# Nanobody mutations against a bacterial helix-turn-helix domain-containing protein

The nanobody covered a patch of strands and neighbouring loops on its target, a bacterial helix-turn-helix domain-containing protein. That surface mixed hydrophobic side chains, charged residues and accessible backbone.

Target sequence: MNMKISQDMKRKFALVNALSKTEKPSLQDLHKATNIPESTIKRQLAALRDEFGMNILFVRESTGERGATGYYMLTDWGILDRSSFLNRYGKL

Starting nanobody: QLQLVESGGGLVQAGGSMRLSCAASGSISNYVMGWHRQAPGKQRELVAAIHRDATSYDDSVKGRFTISRDNTKNTVYLQMNSLKVEDTAVYYCARQGNLDGDYDYWGQGTQVTVSS

Backbone model:
């Protein structure tokens, strides 16, 4: 079935795919996987947290003000069912 | 102000085990907590992180170290097995501030020395 979803929702779902399939994805890794600009990614991750109840955290690997690096972890899918999502949208 | 106090460090022979504890003076249940280490002459590096039931490990310690927590005691643990000389470092417990935040509270560190 070909469900119509908005372009905004396509971006959100592409990020969920990238989070679920990339080990320790940095912001740059998420950009490379989705072709979404980094500032937009941060806004969309916040929206996934707020709108879908997803637990997406950033684990900081280094210390310091500006040189810090880290990665994102999807630890709770909120209202989305993981297997159903990946079955339908896992190739976005 | 949150205070973090590490304990459990000391001298141990290679191949041995050691458990570090990090006691917090307030709630840590909804924060990313991490163990970092700094060996002489090296940069401080993240060893393990925990948020709720989710954990993450540096590749150098996977399979040997286990991070856990007890929210009723506001305490985070690091179980270190199969210790190697290269694990010698000062180990720090830290709380990461909110989402995407910097670490806002650090313990004073506990020395772990692994002898061959």
């Amino acid at each position: 079935m070909n469900m119509k979803i908005s372009q905004d929702m396509k971006r959100k779902f592409a990020l969920v795919n990238a989070l679920s399939k990339t080990e320790k994805p940095s912001l740059q890794d998420l950009h490379k996987a989705t072709n979404i600009p980094e500032s937009t990614i941060k806004r969309q991750l916040a929206a996934l947290r707020d709108e879908f109840g997803m637990n997406i955290l950033f684990v900081r690997e280094s210390t310091g003000e500006r040189g810090a690096t880290g990665y994102y972890m999807l630890t709770d899918w909120g209202i989305l069912d993981r297997s159903s999502f990946l079955n339908r949208y896992g190739k976005l | 102000q949150l205070q973090l106090v590490e304990s459990g460090g000391g001298l141990v022979q290679a191949g041995g085990s050691m458990r570090l504890s990090c006691a917090a003076s307030g709630s840590i249940s909804n924060y990313v907590m991490g163990w970092h280490r700094q060996a002489p002459g090296k940069q401080r590096e993240l060893v393990a992180a925990i948020h709720r039931d989710a954990t993450s490990y540096d590749d150098s310690v996977k399979g040997r170290f286990t991070i856990s927590r007890d929210n009723t005691k506001n305490t985070v643990y690091l179980q270190m097995n199969s210790l190697k000389v290269e694990d010698t470092a000062v180990y720090y417990c830290a709380r990461q501030g909110n989402l995407d935040g910097d670490y806002d509270y650090w313990g004073q560190g506990t020395q772990v020395t692994v002898s061959s």

All structures and binding outcomes here were predicted by a model, and none was measured experimentally. Numbering is sequential along each chain rather than by an antibody scheme. Each mutant was made from the incumbent, the best binder so far, and compared with it.

## 1. Ala54→Leu + Asp102→Asn + Tyr103→Asn

In CDR2, Ala54 touched target Thr75. In CDR3, Asp102 formed a salt bridge with target Arg60, while Tyr103 lay against that arginine and hydrogen-bonded to its backbone. Computed binding went down. No reliable pose emerged, and the three effects could not be separated.

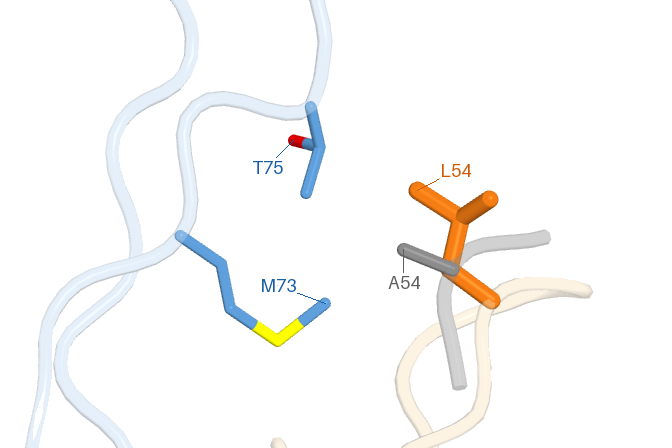
Ala54→Leu near target Met73 and Thr75, with the old side chain gray, the new one orange and target residues blue. Here and below, any dashes link polar atoms that lie close in one sampled model; the description keeps to bonds found in a majority of the models.

## 2. Tyr57→Phe

The backbone of Tyr57, in CDR2, hydrogen-bonded to target Lys24. The mutant was predicted to bind more weakly. Its placement was uncertain, and a backbone contact does not explain why removing a hydroxyl mattered.

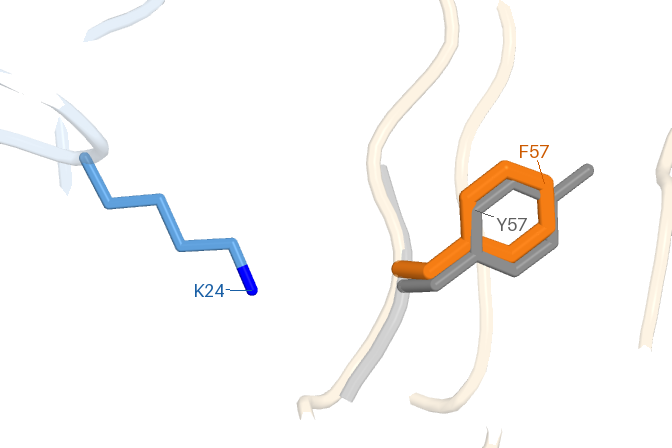
Tyr57→Phe beside target Lys24.

## 3. Ala49→Val

Ala49 in CDR2 only grazed target Val59. Computed binding went up, and this mutant became the incumbent. Valine rested against target Val59, probably filling spare hydrophobic space. Elsewhere, binder Asp59 gained a salt bridge to target Lys24 and binder Leu99 a backbone hydrogen bond to target Phe58, while binder Gln96 lost its bond to target Arg60.

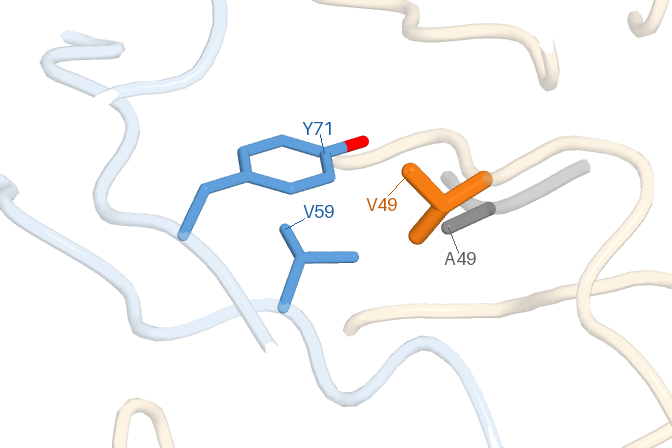
Ala49→Val with target Val59 and Tyr71.

## 4. Val32→Tyr

Val32 in CDR1 sat against target Leu57. With tyrosine, predicted binding fell steeply. The model could not settle on a complex, possibly because the ring was too bulky for this spot.

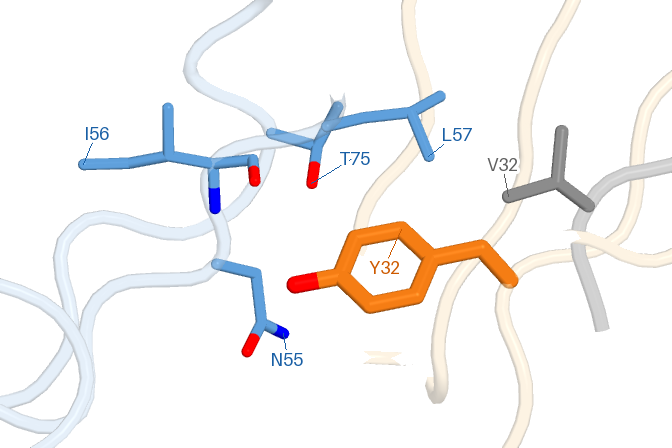
Val32→Tyr near target Asn55, Ile56, Leu57 and Thr75.

## 5. Val32→Ile

This mutation added one carbon to the same valine beside target Leu57. The mutant was predicted to bind more tightly and was carried forward. Isoleucine kept the contact, plausibly with a snugger fit. Binder Gln96 and Asp100 regained hydrogen bonds to target Arg60, although binder Leu99 let go of the target and binder Leu46 lost a backbone bond to target Glu61.

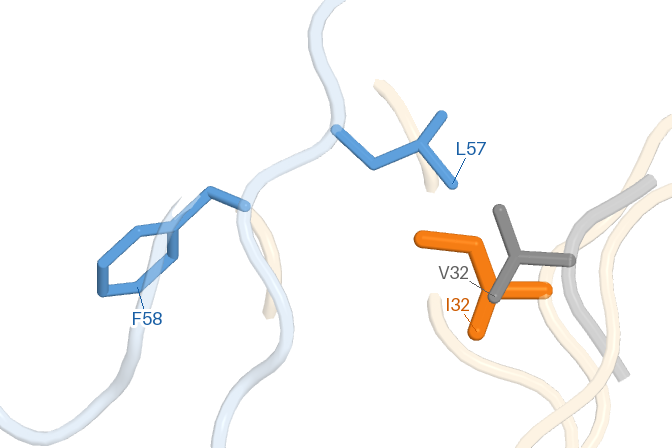
Val32→Ile with target Leu57 and Phe58.

## 6. His51→Tyr

His51 in CDR2 also leaned on target Leu57. Computed binding was about the same, so histidine stayed. Tyrosine made the same contact, suggesting that either ring could cover the leucine.

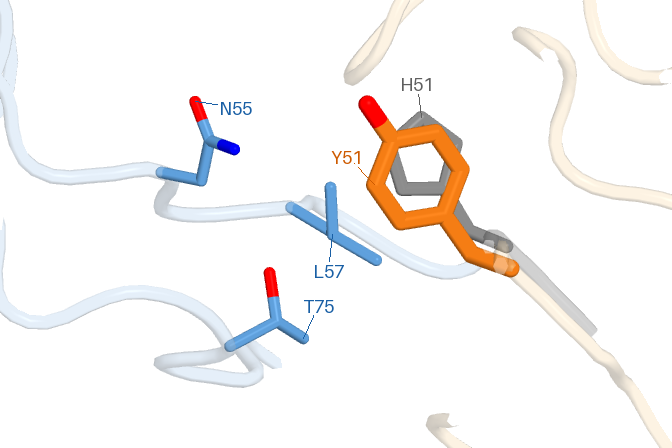
His51→Tyr near target Asn55, Leu57 and Thr75.

## 7. Ser56→Met + Tyr57→Asp + Asp100→Glu

Ser56 in CDR2 touched target Tyr71 and Met73 and hydrogen-bonded to the former. Binder Tyr57 and Asp100 bonded through their backbones to target Lys24 and Arg60, respectively. This mutant was predicted to bind much more weakly.

Methionine kept the packing without the hydrogen bond, aspartate made no lasting contact, and binder Lys62 lost its salt bridge to target Glu23. These losses apparently outweighed the new glutamate's contacts with target Arg49, Phe58 and Tyr72, though no single mutation could be blamed.

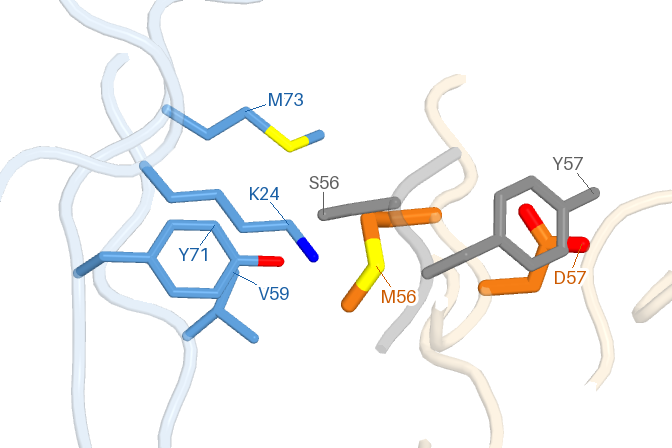
Ser56→Met + Tyr57→Asp with target Lys24, Val59, Tyr71 and Met73.

## 8. Ser56→Arg

Here the serine bonded to target Tyr71 was replaced alone. Computed binding went down. Arginine still touched target Tyr71 and Met73, but hydrogen-bonded to the backbone of target Glu23 instead, perhaps a poor exchange in this incumbent.

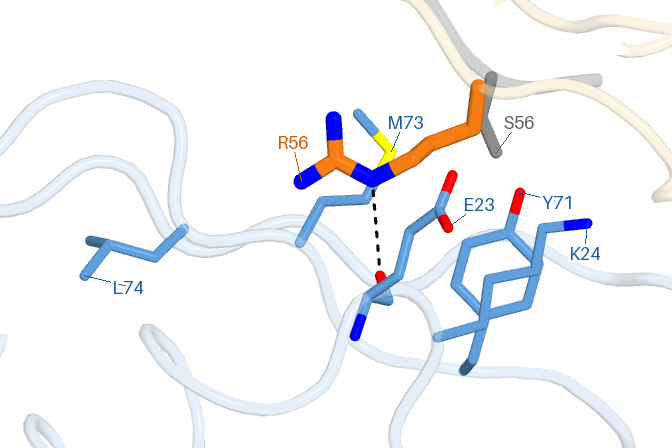
Ser56→Arg among target Glu23, Lys24, Tyr71 and Met73.

## 9. Tyr57→Leu + Leu99→Tyr + Asp102→Arg

Binder Tyr57 held target Lys24 through its backbone. In CDR3, Leu99 had no stable partner and Asp102 paired with target Arg60. The mutant was predicted to bind more tightly, and all three mutations entered the incumbent.

The new leucine kept the backbone bond. Binder Tyr99 lay against target Arg49, Ile56 and Leu57 and hydrogen-bonded to target Asn55. Its neighbour Asn98 gained contact with target Leu57 and a backbone bond to target Phe58. Binder Arg102 found no steady partner, and binder Asp100 lost its bond to target Arg60. Better seating of CDR3 along the strand may have paid for those losses, but the individual contributions were not isolated.

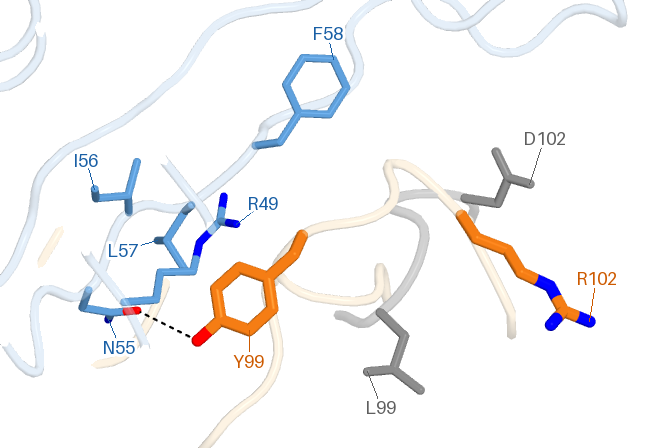
Leu99→Tyr + Asp102→Arg with target Arg49 and Asn55 through Phe58, the old binder overlaid on the new pose.

## 10. Tyr103→Glu

Binder Tyr103 rested on target Arg60 and Thr63 and bonded to the arginine's backbone. Computed binding dropped. Glutamate made no persistent contact despite the nearby positive charge, and binder Trp106 lost its contact with target Thr63. The large polar ring probably suited this loop better than a short acid.

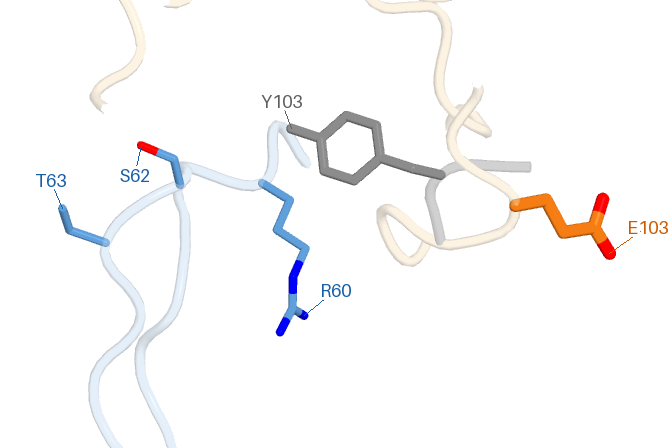
Tyr103→Glu near target Arg60, Ser62 and Thr63.

## 11. Tyr99→Phe

This mutation removed the hydroxyl from binder Tyr99, which touched target Arg49, Ile56 and Leu57 and bonded to target Asn55. The mutant was predicted to bind more weakly. Phenylalanine did not stay on the target, and binder Asn98 lost its strand contacts too. A polar group on the ring may have helped seat the loop.

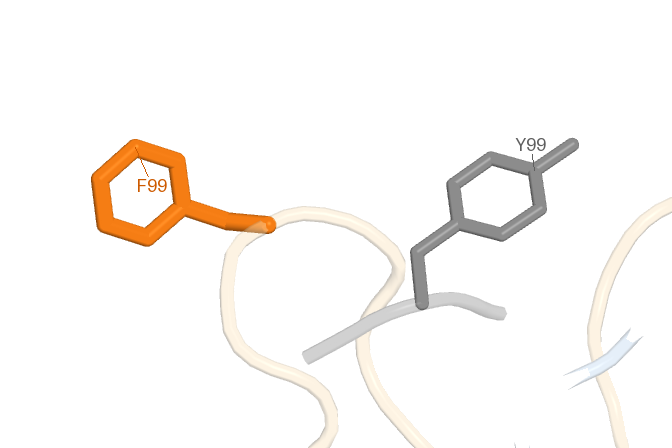
Tyr99→Phe with the old binder overlaid on the new pose and no target residue near enough to draw.

## 12. Ser56→Gly + Tyr99→Arg + Tyr103→Phe

These three binder residues hydrogen-bonded to target Tyr71, Asn55 and Arg60, respectively. Computed binding went down sharply. Removing three hydroxyls could account for that, but there was no trustworthy pose to check the idea against.

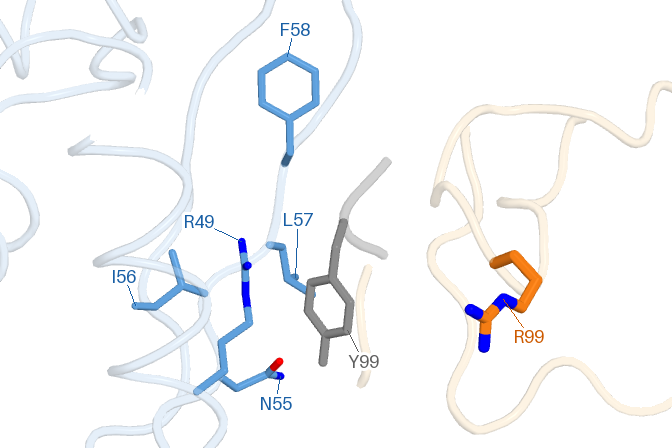
Tyr99→Arg with target Arg49 and Asn55 through Phe58, the mutant overlaid on the earlier design's pose.

## 13. Gln96→Asn

Gln96 in CDR3 hydrogen-bonded to the backbone of target Phe58 and Arg60. The mutant was predicted to bind far more weakly and could not be placed reliably. Asparagine carries the same amide on a chain one carbon shorter, so reach was the likely problem.

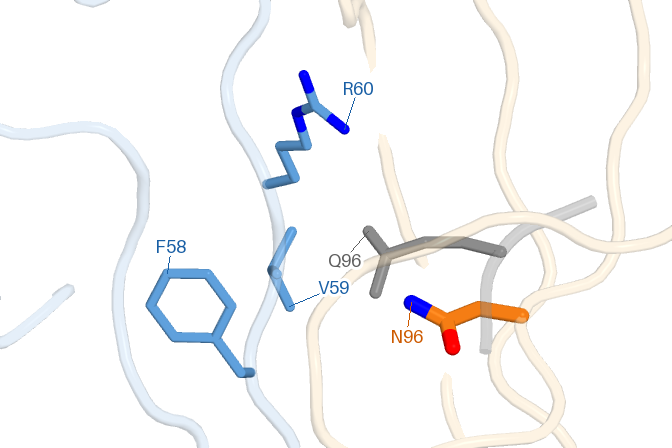
Gln96→Asn beside target Phe58, Val59 and Arg60.

## 14. Asp58→Trp

Asp58 in CDR2 just brushed target Lys24. Computed binding decreased. Tryptophan reached target Lys24, Glu61 and Tyr71, but binder Ser56 lost its packing and binder Asp59 its salt bridge. The large ring seemingly gained contacts at its neighbours' expense.

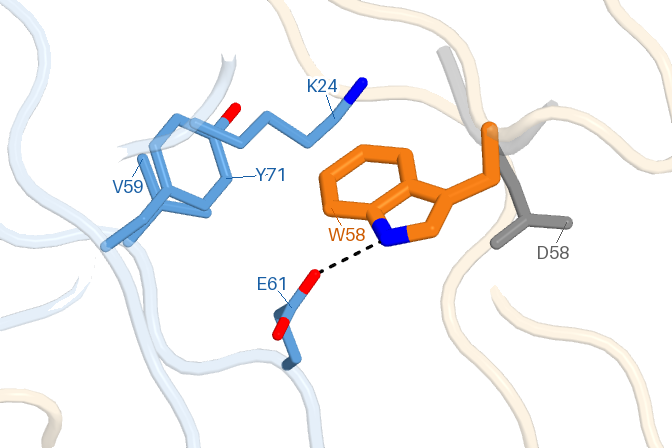
Asp58→Trp with target Lys24, Val59, Glu61 and Tyr71.

## 15. Leu57→Gln + Asn98→Trp + Gly101→Glu

The backbones of these binder residues bonded to target Lys24, Phe58 and Arg60, respectively, and Asn98 also touched target Leu57. Predicted binding was much weaker. Glutamine preserved its bond, but tryptophan and glutamate only skimmed the target, and binder Tyr99 slipped off target Ile56 and Leu57. That suggested a disturbed CDR3, without singling out one mutation.

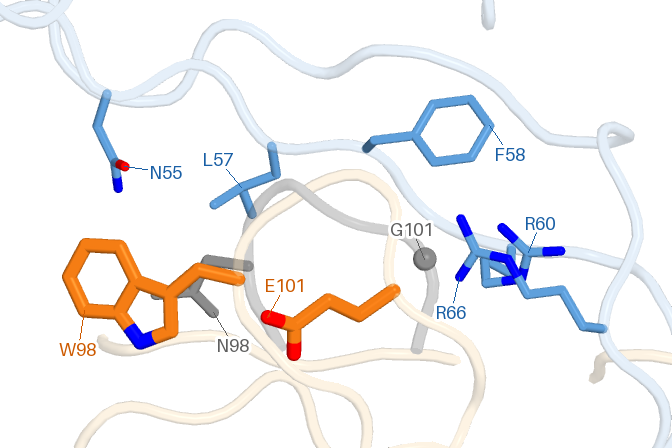
Asn98→Trp + Gly101→Glu near target Asn55, Leu57, Phe58 and Arg60.

## 16. Tyr99→His

Binder Tyr99 spanned target Arg49 and the strand from Asn55 to Leu57. Computed binding held roughly level, and tyrosine was retained. Histidine kept only the contact with target Arg49. Since phenylalanine had lost even that, a polar ring against the arginine may have mattered more than the bond to target Asn55.

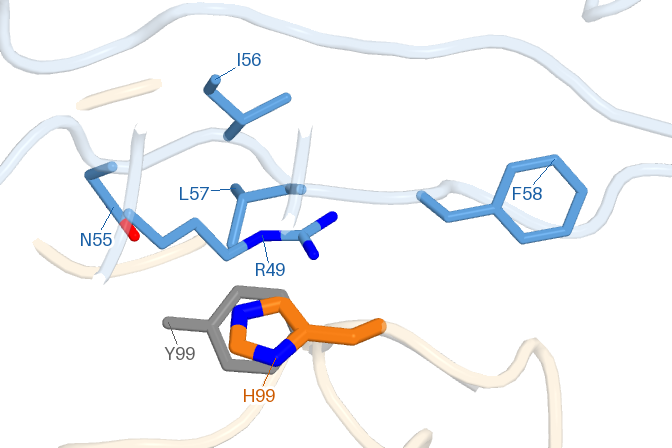
Tyr99→His with target Arg49 and Asn55 through Phe58.

## 17. Ser56→Val

Binder Ser56 still lay against target Tyr71 and Met73, bonded to the tyrosine. Computed binding went down a long way, leaving no dependable pose. Valine branches close to the backbone and its side chain cannot hydrogen-bond, and either feature might have been responsible.

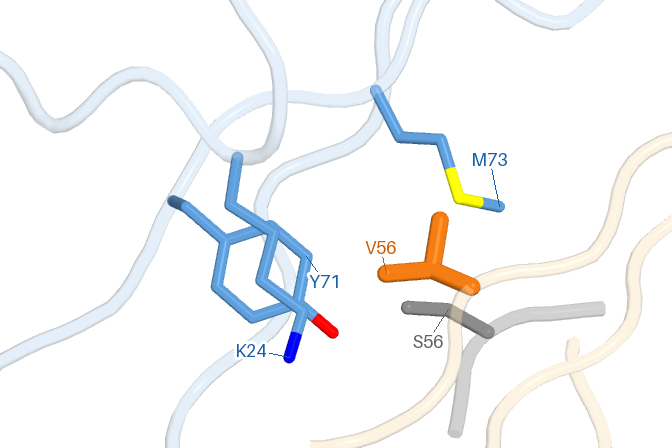
Ser56→Val near target Lys24, Tyr71 and Met73.

## 18. Ser56→Arg

The serine beside target Tyr71 and Met73 again became arginine, now alongside the mutations of mutant 9. Predicted binding was essentially unchanged, so serine stayed. Arginine made the same contacts as in mutant 8 and also lay along target Glu23 and Lys24, which may have offset the lost bond to target Tyr71.

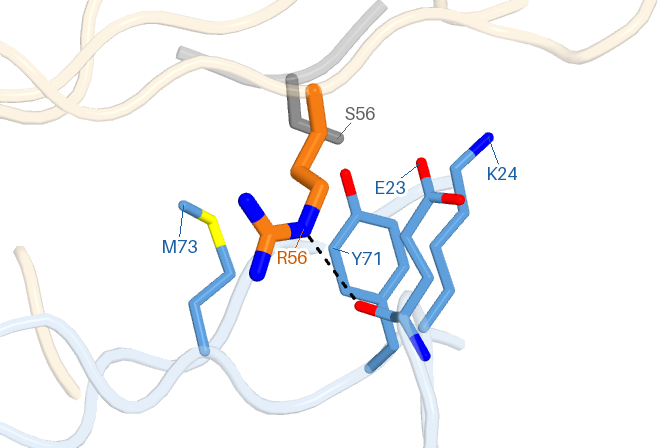
Ser56→Arg with target Glu23, Lys24, Tyr71 and Met73.

## 19. Leu57→Glu

Binder Leu57 contacted target Lys24 through a backbone hydrogen bond. The mutant was predicted to bind more weakly. The bond survived, so the contacts did not explain the decline.

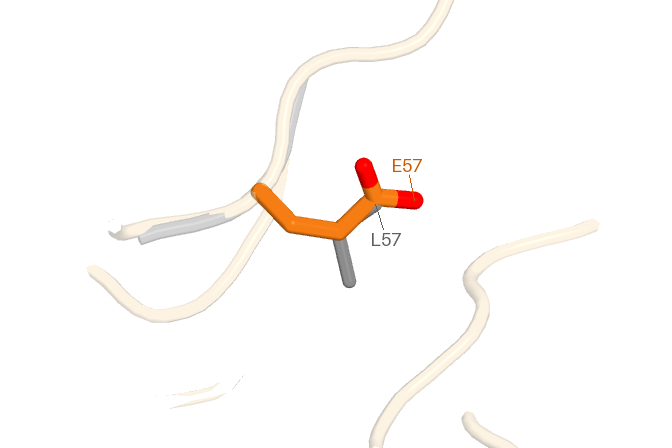
Binder Leu57→Glu, with no target residue near enough to draw.

## The final design and what the predictions favor

The best design was mutant 9, carrying Val32→Ile + Ala49→Val + Tyr57→Leu + Leu99→Tyr + Asp102→Arg. It was predicted to bind far more tightly than the start, with a confidently modelled interface.

Final nanobody: QLQLVESGGGLVQAGGSMRLSCAASGSISNYIMGWHRQAPGKQRELVAVIHRDATSLDDSVKGRFTISRDNTKNTVYLQMNSLKVEDTAVYYCARQGNYDGRYDYWGQGTQVTVSS

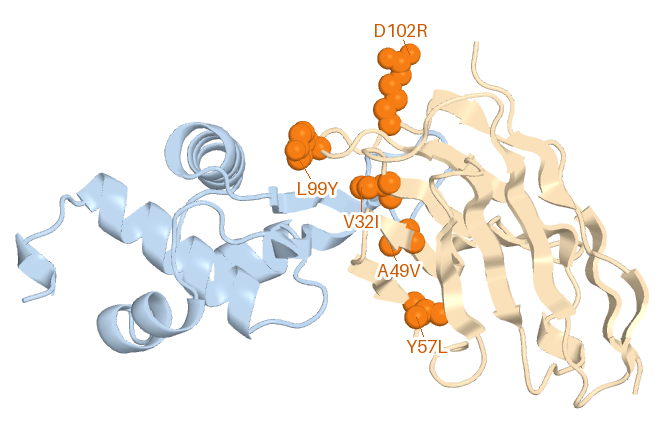
The final complex, with the target pale blue, the binder pale orange and side chains that differ from the start as orange spheres.

The predictions favored modest hydrophobic growth over the target's strand, with binder Ile32 on target Leu57 and binder Val49 on target Val59. Histidine and tyrosine served about equally at binder position 51.

In CDR3, they favored Gln96 reaching the target backbone, supported by backbone bonds from binder Asn98 and Gly101. Polar rings completed the surface: tyrosine or histidine at binder position 99 against target Arg49, and tyrosine at 103 against target Arg60 and Thr63. A salt bridge to target Arg60 was not required. Serine was the most consistent choice at binder position 56, facing target Tyr71, and arginine matched it in only one background.

The single changes to avoid on the binder, according to the predictions, were bulky rings at 32 or 58, valine at 56, a shorter amide at 96, phenylalanine at 57 or 99, and glutamate at 57 or 103.